Designing a nanobody against a bacterial DUF503 protein

The nanobody covers a patch of a bacterial DUF503 domain-containing protein where a strand runs beside a helix, offering exposed backbone, hydrophobic side chains and several charges. All structures and binding effects here come from computation, and none has been checked by experiment.

Target sequence: MHIAILTVSISLPGCRSLKEKRQRMGGIHERFGRNPAVAVCESGERDRLDASEWTFVVVAQESQKVESLCNEIEERLLRSVDGRVGEMTREWL

Starting nanobody: QVQLQESGGGLVQPGGSLRLSCAASGSIFSSYLMGWYRQPPGKQREWVATIIPKGYTNYADSVKGRFAISRDNAKNTVYLQMNDLKPEDTAVYYCNAYRGGQNSWGQGTQVTVSS

A model of the two together, with the target as the first chain:
Amino acid sequence: MHIAILTVSISLPGCRSLKEKRQRMGGIHERFGRNPAVAVCESGERDRLDASEWTFVVVAQESQKVESLCNEIEERLLRSVDGRVGEMTREWL
Amino acid sequence: QVQLQESGGGLVQPGGSLRLSCAASGSIFSSYLMGWYRQPPGKQREWVATIIPKGYTNYADSVKGRFAISRDNAKNTVYLQMNDLKPEDTAVYYCNAYRGGQNSWGQGTQVTVSS
Repeated sequence: MHIAILTVSISLPGCRSLKEKRQRMGGIHERFGRNPAVAVCESGERDRLDASEWTFVVVAQESQKVESLCNEIEERLLRSVDGRVGEMTREWL
Repeated sequence: QVQLQESGGGLVQPGGSLRLSCAASGSIFSSYLMGWYRQPPGKQREWVATIIPKGYTNYADSVKGRFAISRDNAKNTVYLQMNDLKPEDTAVYYCNAYRGGQNSWGQGTQVTVSS
């Protein structure tokens, strides 16, 4: 069993309300949280309108599957997130 | 894997400007998330700026409006234009390339802002 933690910081320039932030960021939870191998939550910057931090916990029997899922998450975020990516970090447990 | 070499550091007066360059070699440069980090004297390394493969940029709050990251995929080079420099910007600046959980780091270039 292998576990990785992916953490992504995102800025939301020009975001003016919590309602706007939820609309721009809410799809992250729905898009990635449907996979039973992936747990996802907003893990930081919740009180800021212009910043968000998201954490993904990925688990599988094989490390190659964990890597593939993490790579897919990263690529989908870089392609489609409604914000500006700052840092991406990956940690293996 | 990609190999990184920073250049362009030096001594500059407050309010001055410097342009850092990071030459990349090895793997396909255009697919990397590129960034700049800095390590002030006696402090932990901190994130400064990111530019993603598509060219979108992001900055630490402390440098927004003063620093600009850019990339030239034809030259395999990332730049950091630093304007309105302050003594607090004194640090070793490191180029970073991230892809798929792998980080590559340059050796760093010293920037000193002093009168």

Residues are numbered sequentially along each chain, without an antibody numbering scheme. At the start, the binder's CDR2 loop and nearby framework lie along the target strand from R84 to E87, and CDR2 also reaches the target helix at L78 and R79. CDR1 meets target M88, while CDR3 reaches target E74, M88 and R90. Each round makes one swap in the running best, which is initially this starting nanobody.

What does Y56→S in CDR2 do? Computed binding goes up. The tyrosine rests against target R84, and the much smaller serine only grazes it, but the binder's neighboring T57 gains a backbone hydrogen bond to R84. Removing the ring may let the loop settle closer to the target strand, trading a side-chain contact for a backbone one. S56 enters the running best.

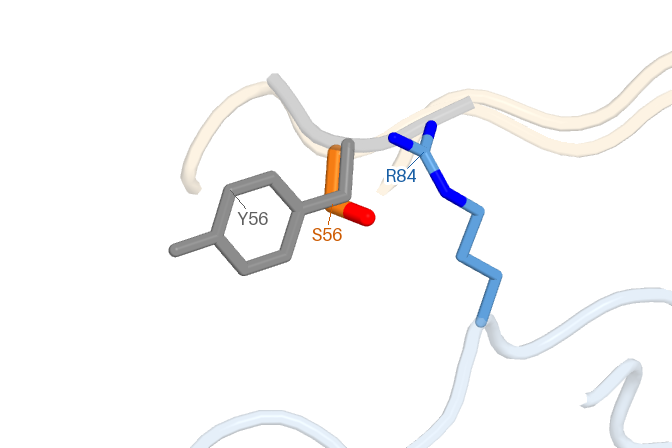
Y56→S beside target R84, with the old side chain in gray, the new one in orange and the target in blue. Only one of the repeated predictions is pictured each time, with dashes for its possible hydrogen bonds; the text follows the consensus of the predictions, so the two can differ.

How does Y98→N in CDR3 fare? It brings a large predicted loss. The tyrosine hydrogen-bonds to target E74 and lies against both E74 and M88, whereas the asparagine variant cannot be placed reliably on the target. Asparagine can also form hydrogen bonds, but it probably lacks the reach and broad surface to serve both partners. Y98 stays.

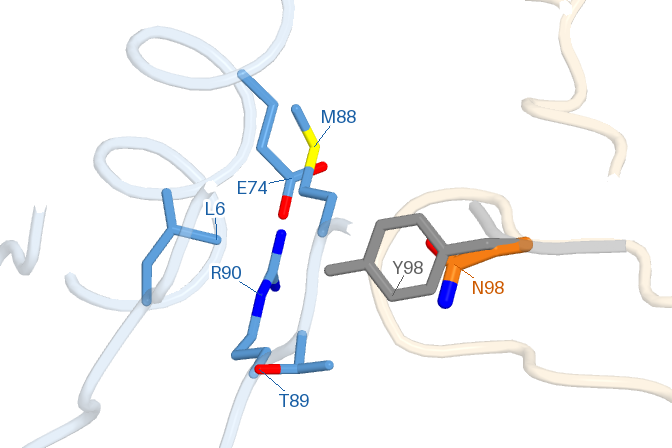
Y98→N overlaid on the earlier pose, near target E74, M88 and R90.

What happens with T57→W in CDR2? The variant is expected to be a much weaker binder. Tryptophan leans on target R84, but the backbone hydrogen bond that threonine makes to that residue disappears. This runs the trade at position 56 in reverse, and suggests that a close backbone approach to R84 is worth more than an aromatic ring against it. The swap is dropped.

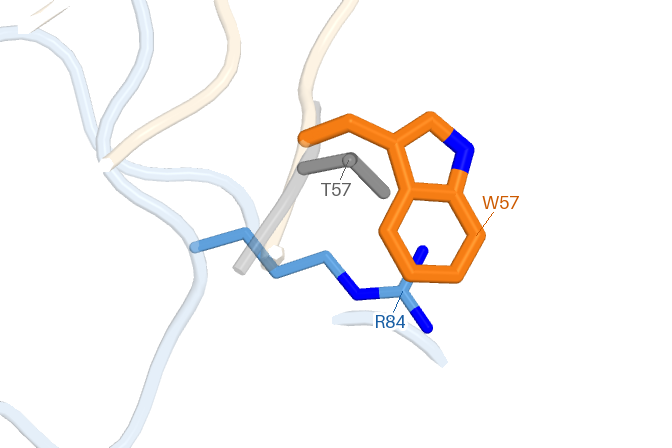
T57→W next to target R84.

What follows from I52→L, also in CDR2? The predicted effect is strongly negative. Both side chains touch target L78, yet with leucine the binder's L33 loses its contact with target M88. Leucine has the same atoms as isoleucine but branches farther from the backbone, and that difference in shape may disturb the adjoining hydrophobic contact. The running best keeps I52.

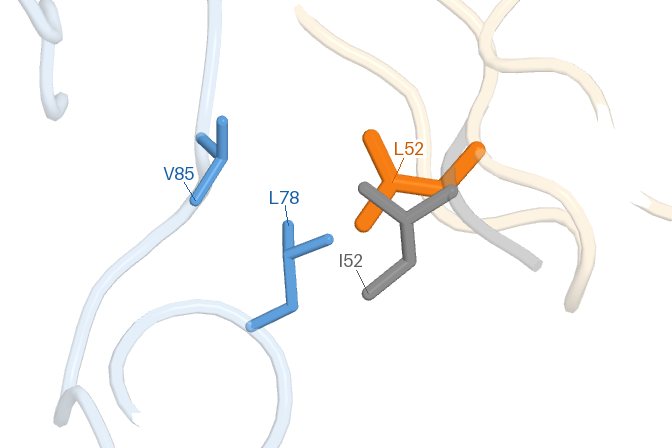
I52→L with target L78 and V85.

And I52→R at the same position? Computed binding falls sharply. Isoleucine sits against target L78, while arginine leaves the model without a dependable binding arrangement. A long, charged side chain is plausibly a poor match for this hydrophobic spot, with target R84 nearby as well. This swap is also set aside.

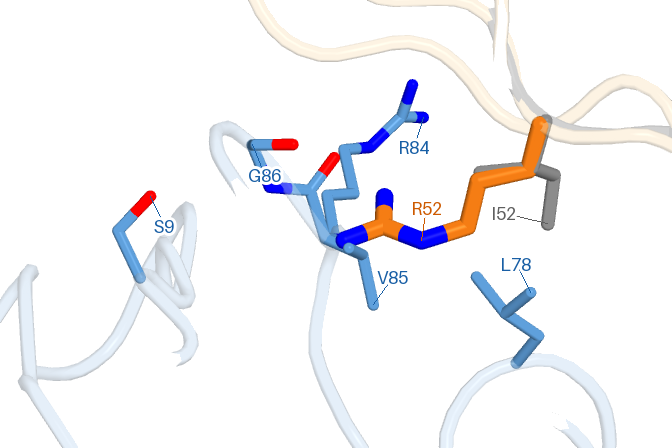
I52→R overlaid on the earlier pose, among target L78, R84, V85 and G86.

How does the design respond to Y98→I in CDR3? The swap is predicted to impair binding severely. No convincing complex emerges to replace the one in which tyrosine touches target E74 and M88. Isoleucine is hydrophobic, but it is shorter and has no hydroxyl to offer E74. Taken with the asparagine result, this suggests that the site needs reach, a nonpolar face and a polar tip together, so Y98 remains.

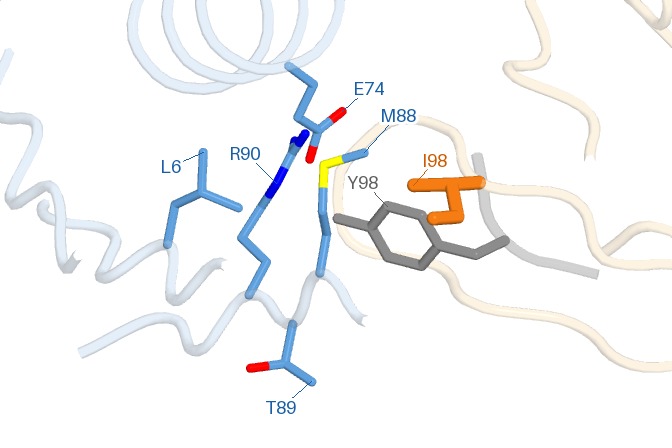
Y98→I with target L6, E74, M88 and R90.

What comes of G100→T in CDR3? The result is a large predicted loss. Glycine hydrogen-bonds through its backbone to target R90, and with threonine the binder's placement becomes uncertain. Threonine branches right beside the backbone, which might crowd the loop or alter the shape needed for that bond. The running best is unchanged.

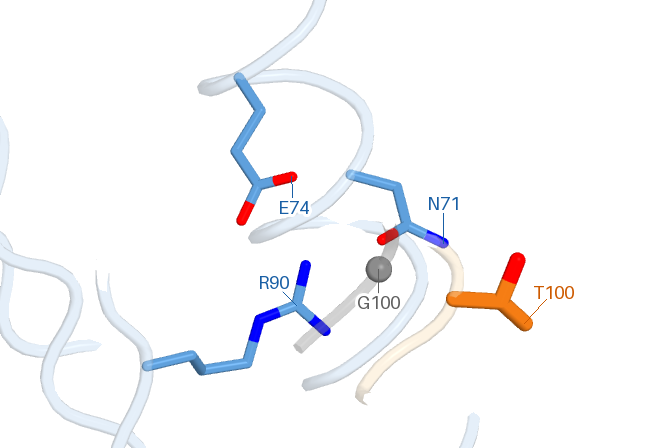
G100→T overlaid on the earlier pose, near target N71, E74 and R90.

What does L33→F in CDR1 change? This variant is expected to bind far more weakly. Leucine nestles against target M88, but the phenylalanine variant has no well-defined position on the target. Both residues are hydrophobic, so the likely difficulty is fitting a larger, rigid ring into the space. L33 is retained.

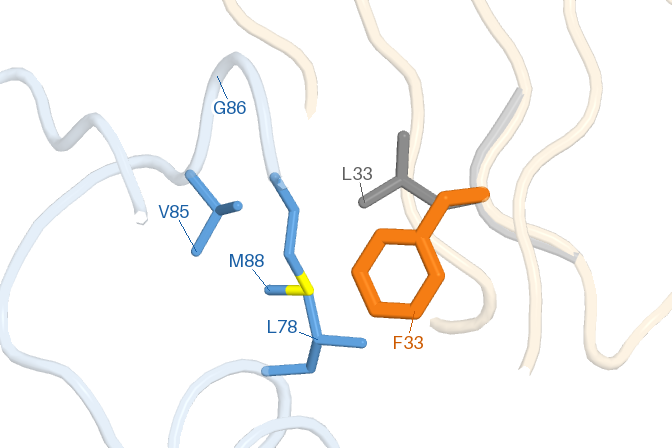
L33→F overlaid on the earlier pose, with target L78, V85, G86 and M88.

How does F29→S, elsewhere in CDR1, turn out? It gives a predicted gain. Neither phenylalanine nor serine keeps a consistent contact with the target, so the contacts do not explain the result. An indirect effect on the shape of CDR1 is possible but unproven. S29 joins S56 in the running best.

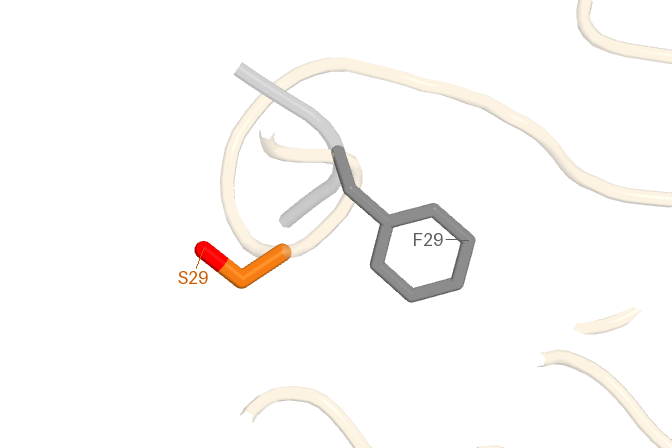
F29→S with the earlier binder overlaid on the variant's pose and no target residue close enough to draw.

What is the effect of G101→S in CDR3? Computed binding drops steeply. Glycine only brushes target E74 and R90, while the serine variant docks differently and makes a faint contact with target E91. A residue with so little direct contact may matter through loop shape, since glycine allows backbone angles that are difficult for other residues. G101 is kept.

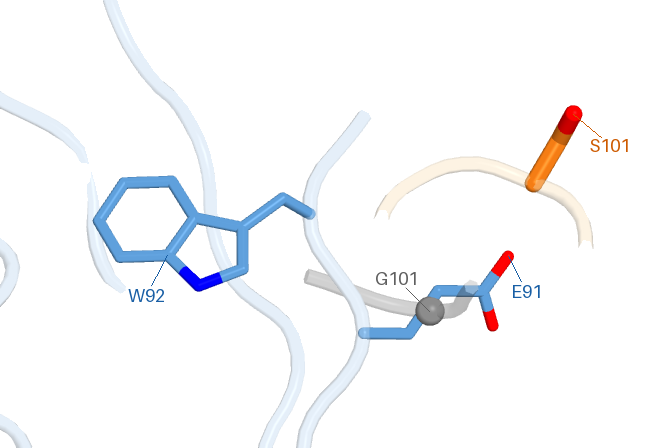
G101→S near target E91 and W92, with the earlier binder overlaid on the variant's pose.

Back in CDR1, what about L33→I? The predicted effect is heavily negative. Leucine's contact with target M88 gives way to a model with no trustworthy placement of the binder. Size and hydrophobicity are essentially unchanged, which points to the position of the branch, as it does at binder position 52. The swap is not carried forward.

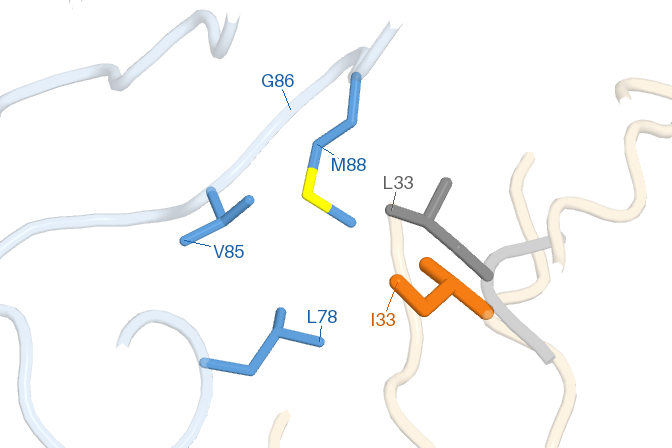
L33→I among target L78, V85, G86 and M88.

And how does L33→A compare? It is expected to make a far weaker binder. Alanine hardly reaches target M88, where leucine makes close contact, and probably leaves a gap. With larger, smaller and differently branched replacements all faring badly in the models, the site appears to suit leucine's particular shape. L33 stays in place.

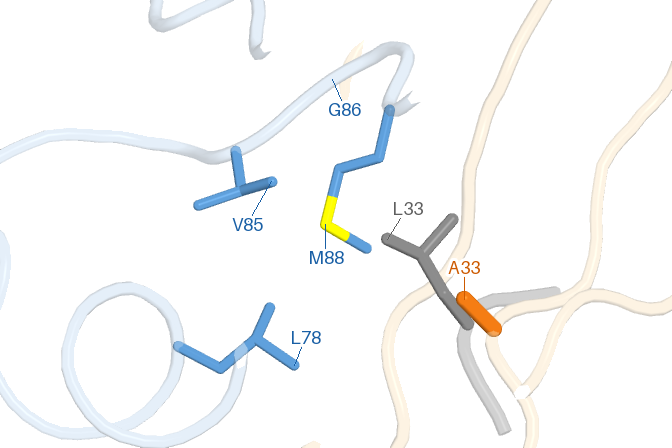
L33→A with target M88 and nearby L78, V85 and G86.

What does G100→E do in CDR3? It is predicted to impair binding greatly. The backbone hydrogen bond to target R90 is lost, and the binder adopts another pose, in which the glutamate hydrogen-bonds to target H2 and rests on W92. In the original pose its negative charge would lie near target E74, so repulsion may contribute to the move. The running best does not take the swap.

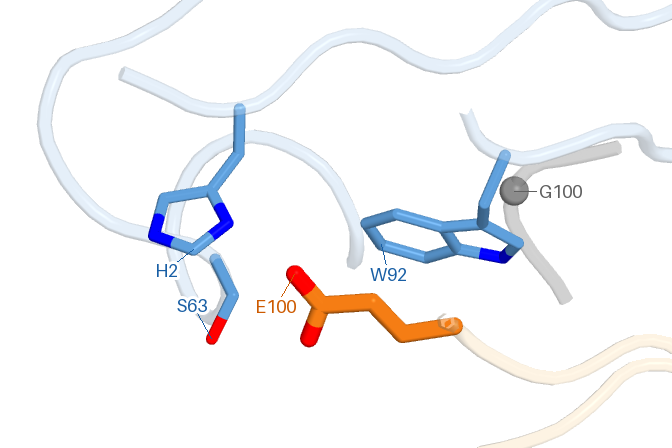
G100→E near target H2, S63 and W92, with the earlier binder overlaid on the variant's pose.

What happens next door with G101→D? There is a large predicted loss. Glycine lightly touches target E74 and R90, and with aspartate the model settles on no reliable complex. Charge could play a part, but neutral serine also fares badly here, so the simpler inference is that this position tolerates a side chain poorly. Glycine remains.

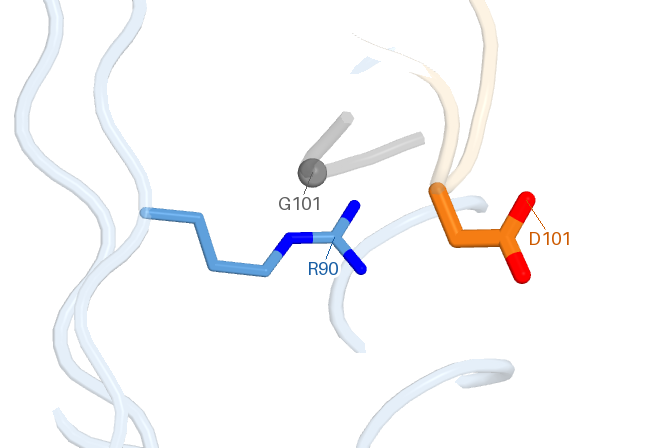
G101→D overlaid on the earlier pose, beside target R90.

How does Y98→N fare now that the running best carries S29? Computed binding again goes down a long way. This time the binder takes a different pose, with asparagine hydrogen-bonding to the backbone of target R90 instead of making tyrosine's contacts with E74 and M88. The new bond apparently cannot make up for them, and Y98 is kept.

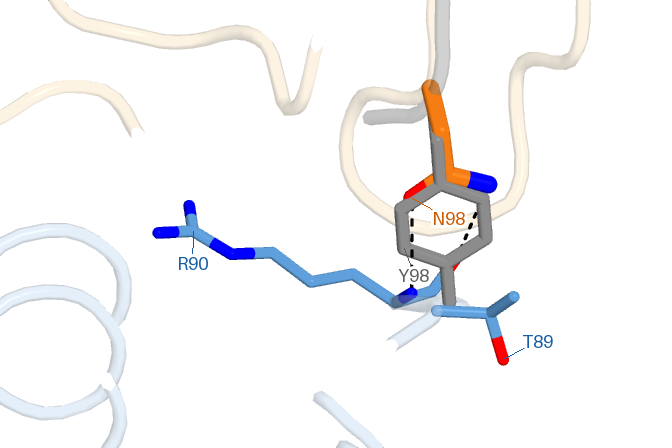
Y98→N near target T89 and R90, with the earlier binder overlaid on the variant's pose.

What results from G100→R in CDR3? The swap is predicted to improve binding. Arginine preserves glycine's backbone hydrogen bond to target R90 and adds contact with N71 on the target helix. Its positive charge may also suit the nearby target E74 and E75, although no salt bridge is seen. The position can therefore accept a side chain, perhaps because arginine avoids both threonine's early branch and glutamate's negative charge. R100 enters the running best.

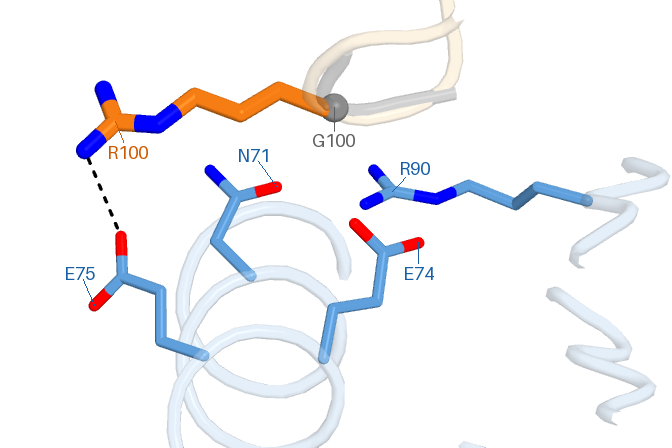
G100→R with target N71, E74, E75 and R90.

The best design overall carries F29→S, Y56→S and G100→R. It is expected to be a much stronger binder than the starting nanobody, and its interface is modeled with confidence.

Final nanobody: QVQLQESGGGLVQPGGSLRLSCAASGSISSSYLMGWYRQPPGKQREWVATIIPKGSTNYADSVKGRFAISRDNAKNTVYLQMNDLKPEDTAVYYCNAYRRGQNSWGQGTQVTVSS

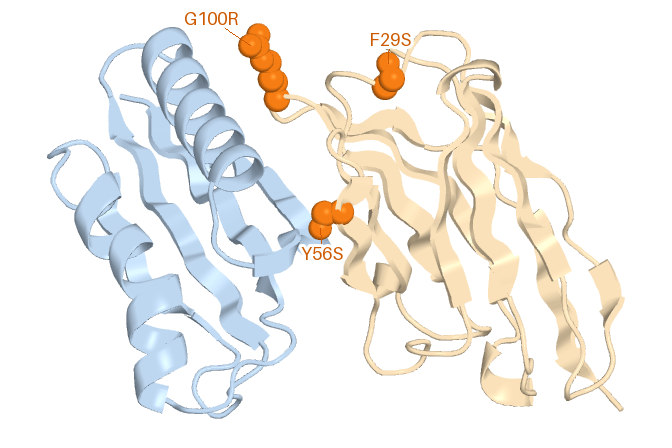
The final complex, with the target in pale blue, the binder in pale orange and side chains that differ from the start as orange spheres.

Against this target, the predictions favor a binder that lies close along the strand from R84 to R90. Binder T57 and R100 hydrogen-bond through their backbones to its two ends. Between them, binder N58 and T50 bond to the target backbone at R84 and G86, Y37 bonds to E87, and W47 covers G86 and E87. Binder N58 also bonds to target S11 and K54 to the backbone of R79, while D61 forms a salt bridge with target R48, despite the like charge of binder K64 nearby. Of these positions, only 57 and 100 are varied, so the importance of the others is inferred from the structure alone.

The predictions also favor closely matched side chains: leucine at binder position 33 against target M88, isoleucine at 52 against L78, and tyrosine at 98 spanning E74 and M88. They prefer a small serine at 56, a long, positive arginine at 100 and glycine at 101, along with serine at 29 for reasons that remain unclear. They disfavor aromatic bulk at 56 or 57, charge at 52, shorter side chains at 98, threonine or glutamate at 100, and serine or aspartate at 101. At 33 and 52, even exchanging leucine and isoleucine carries a large predicted cost.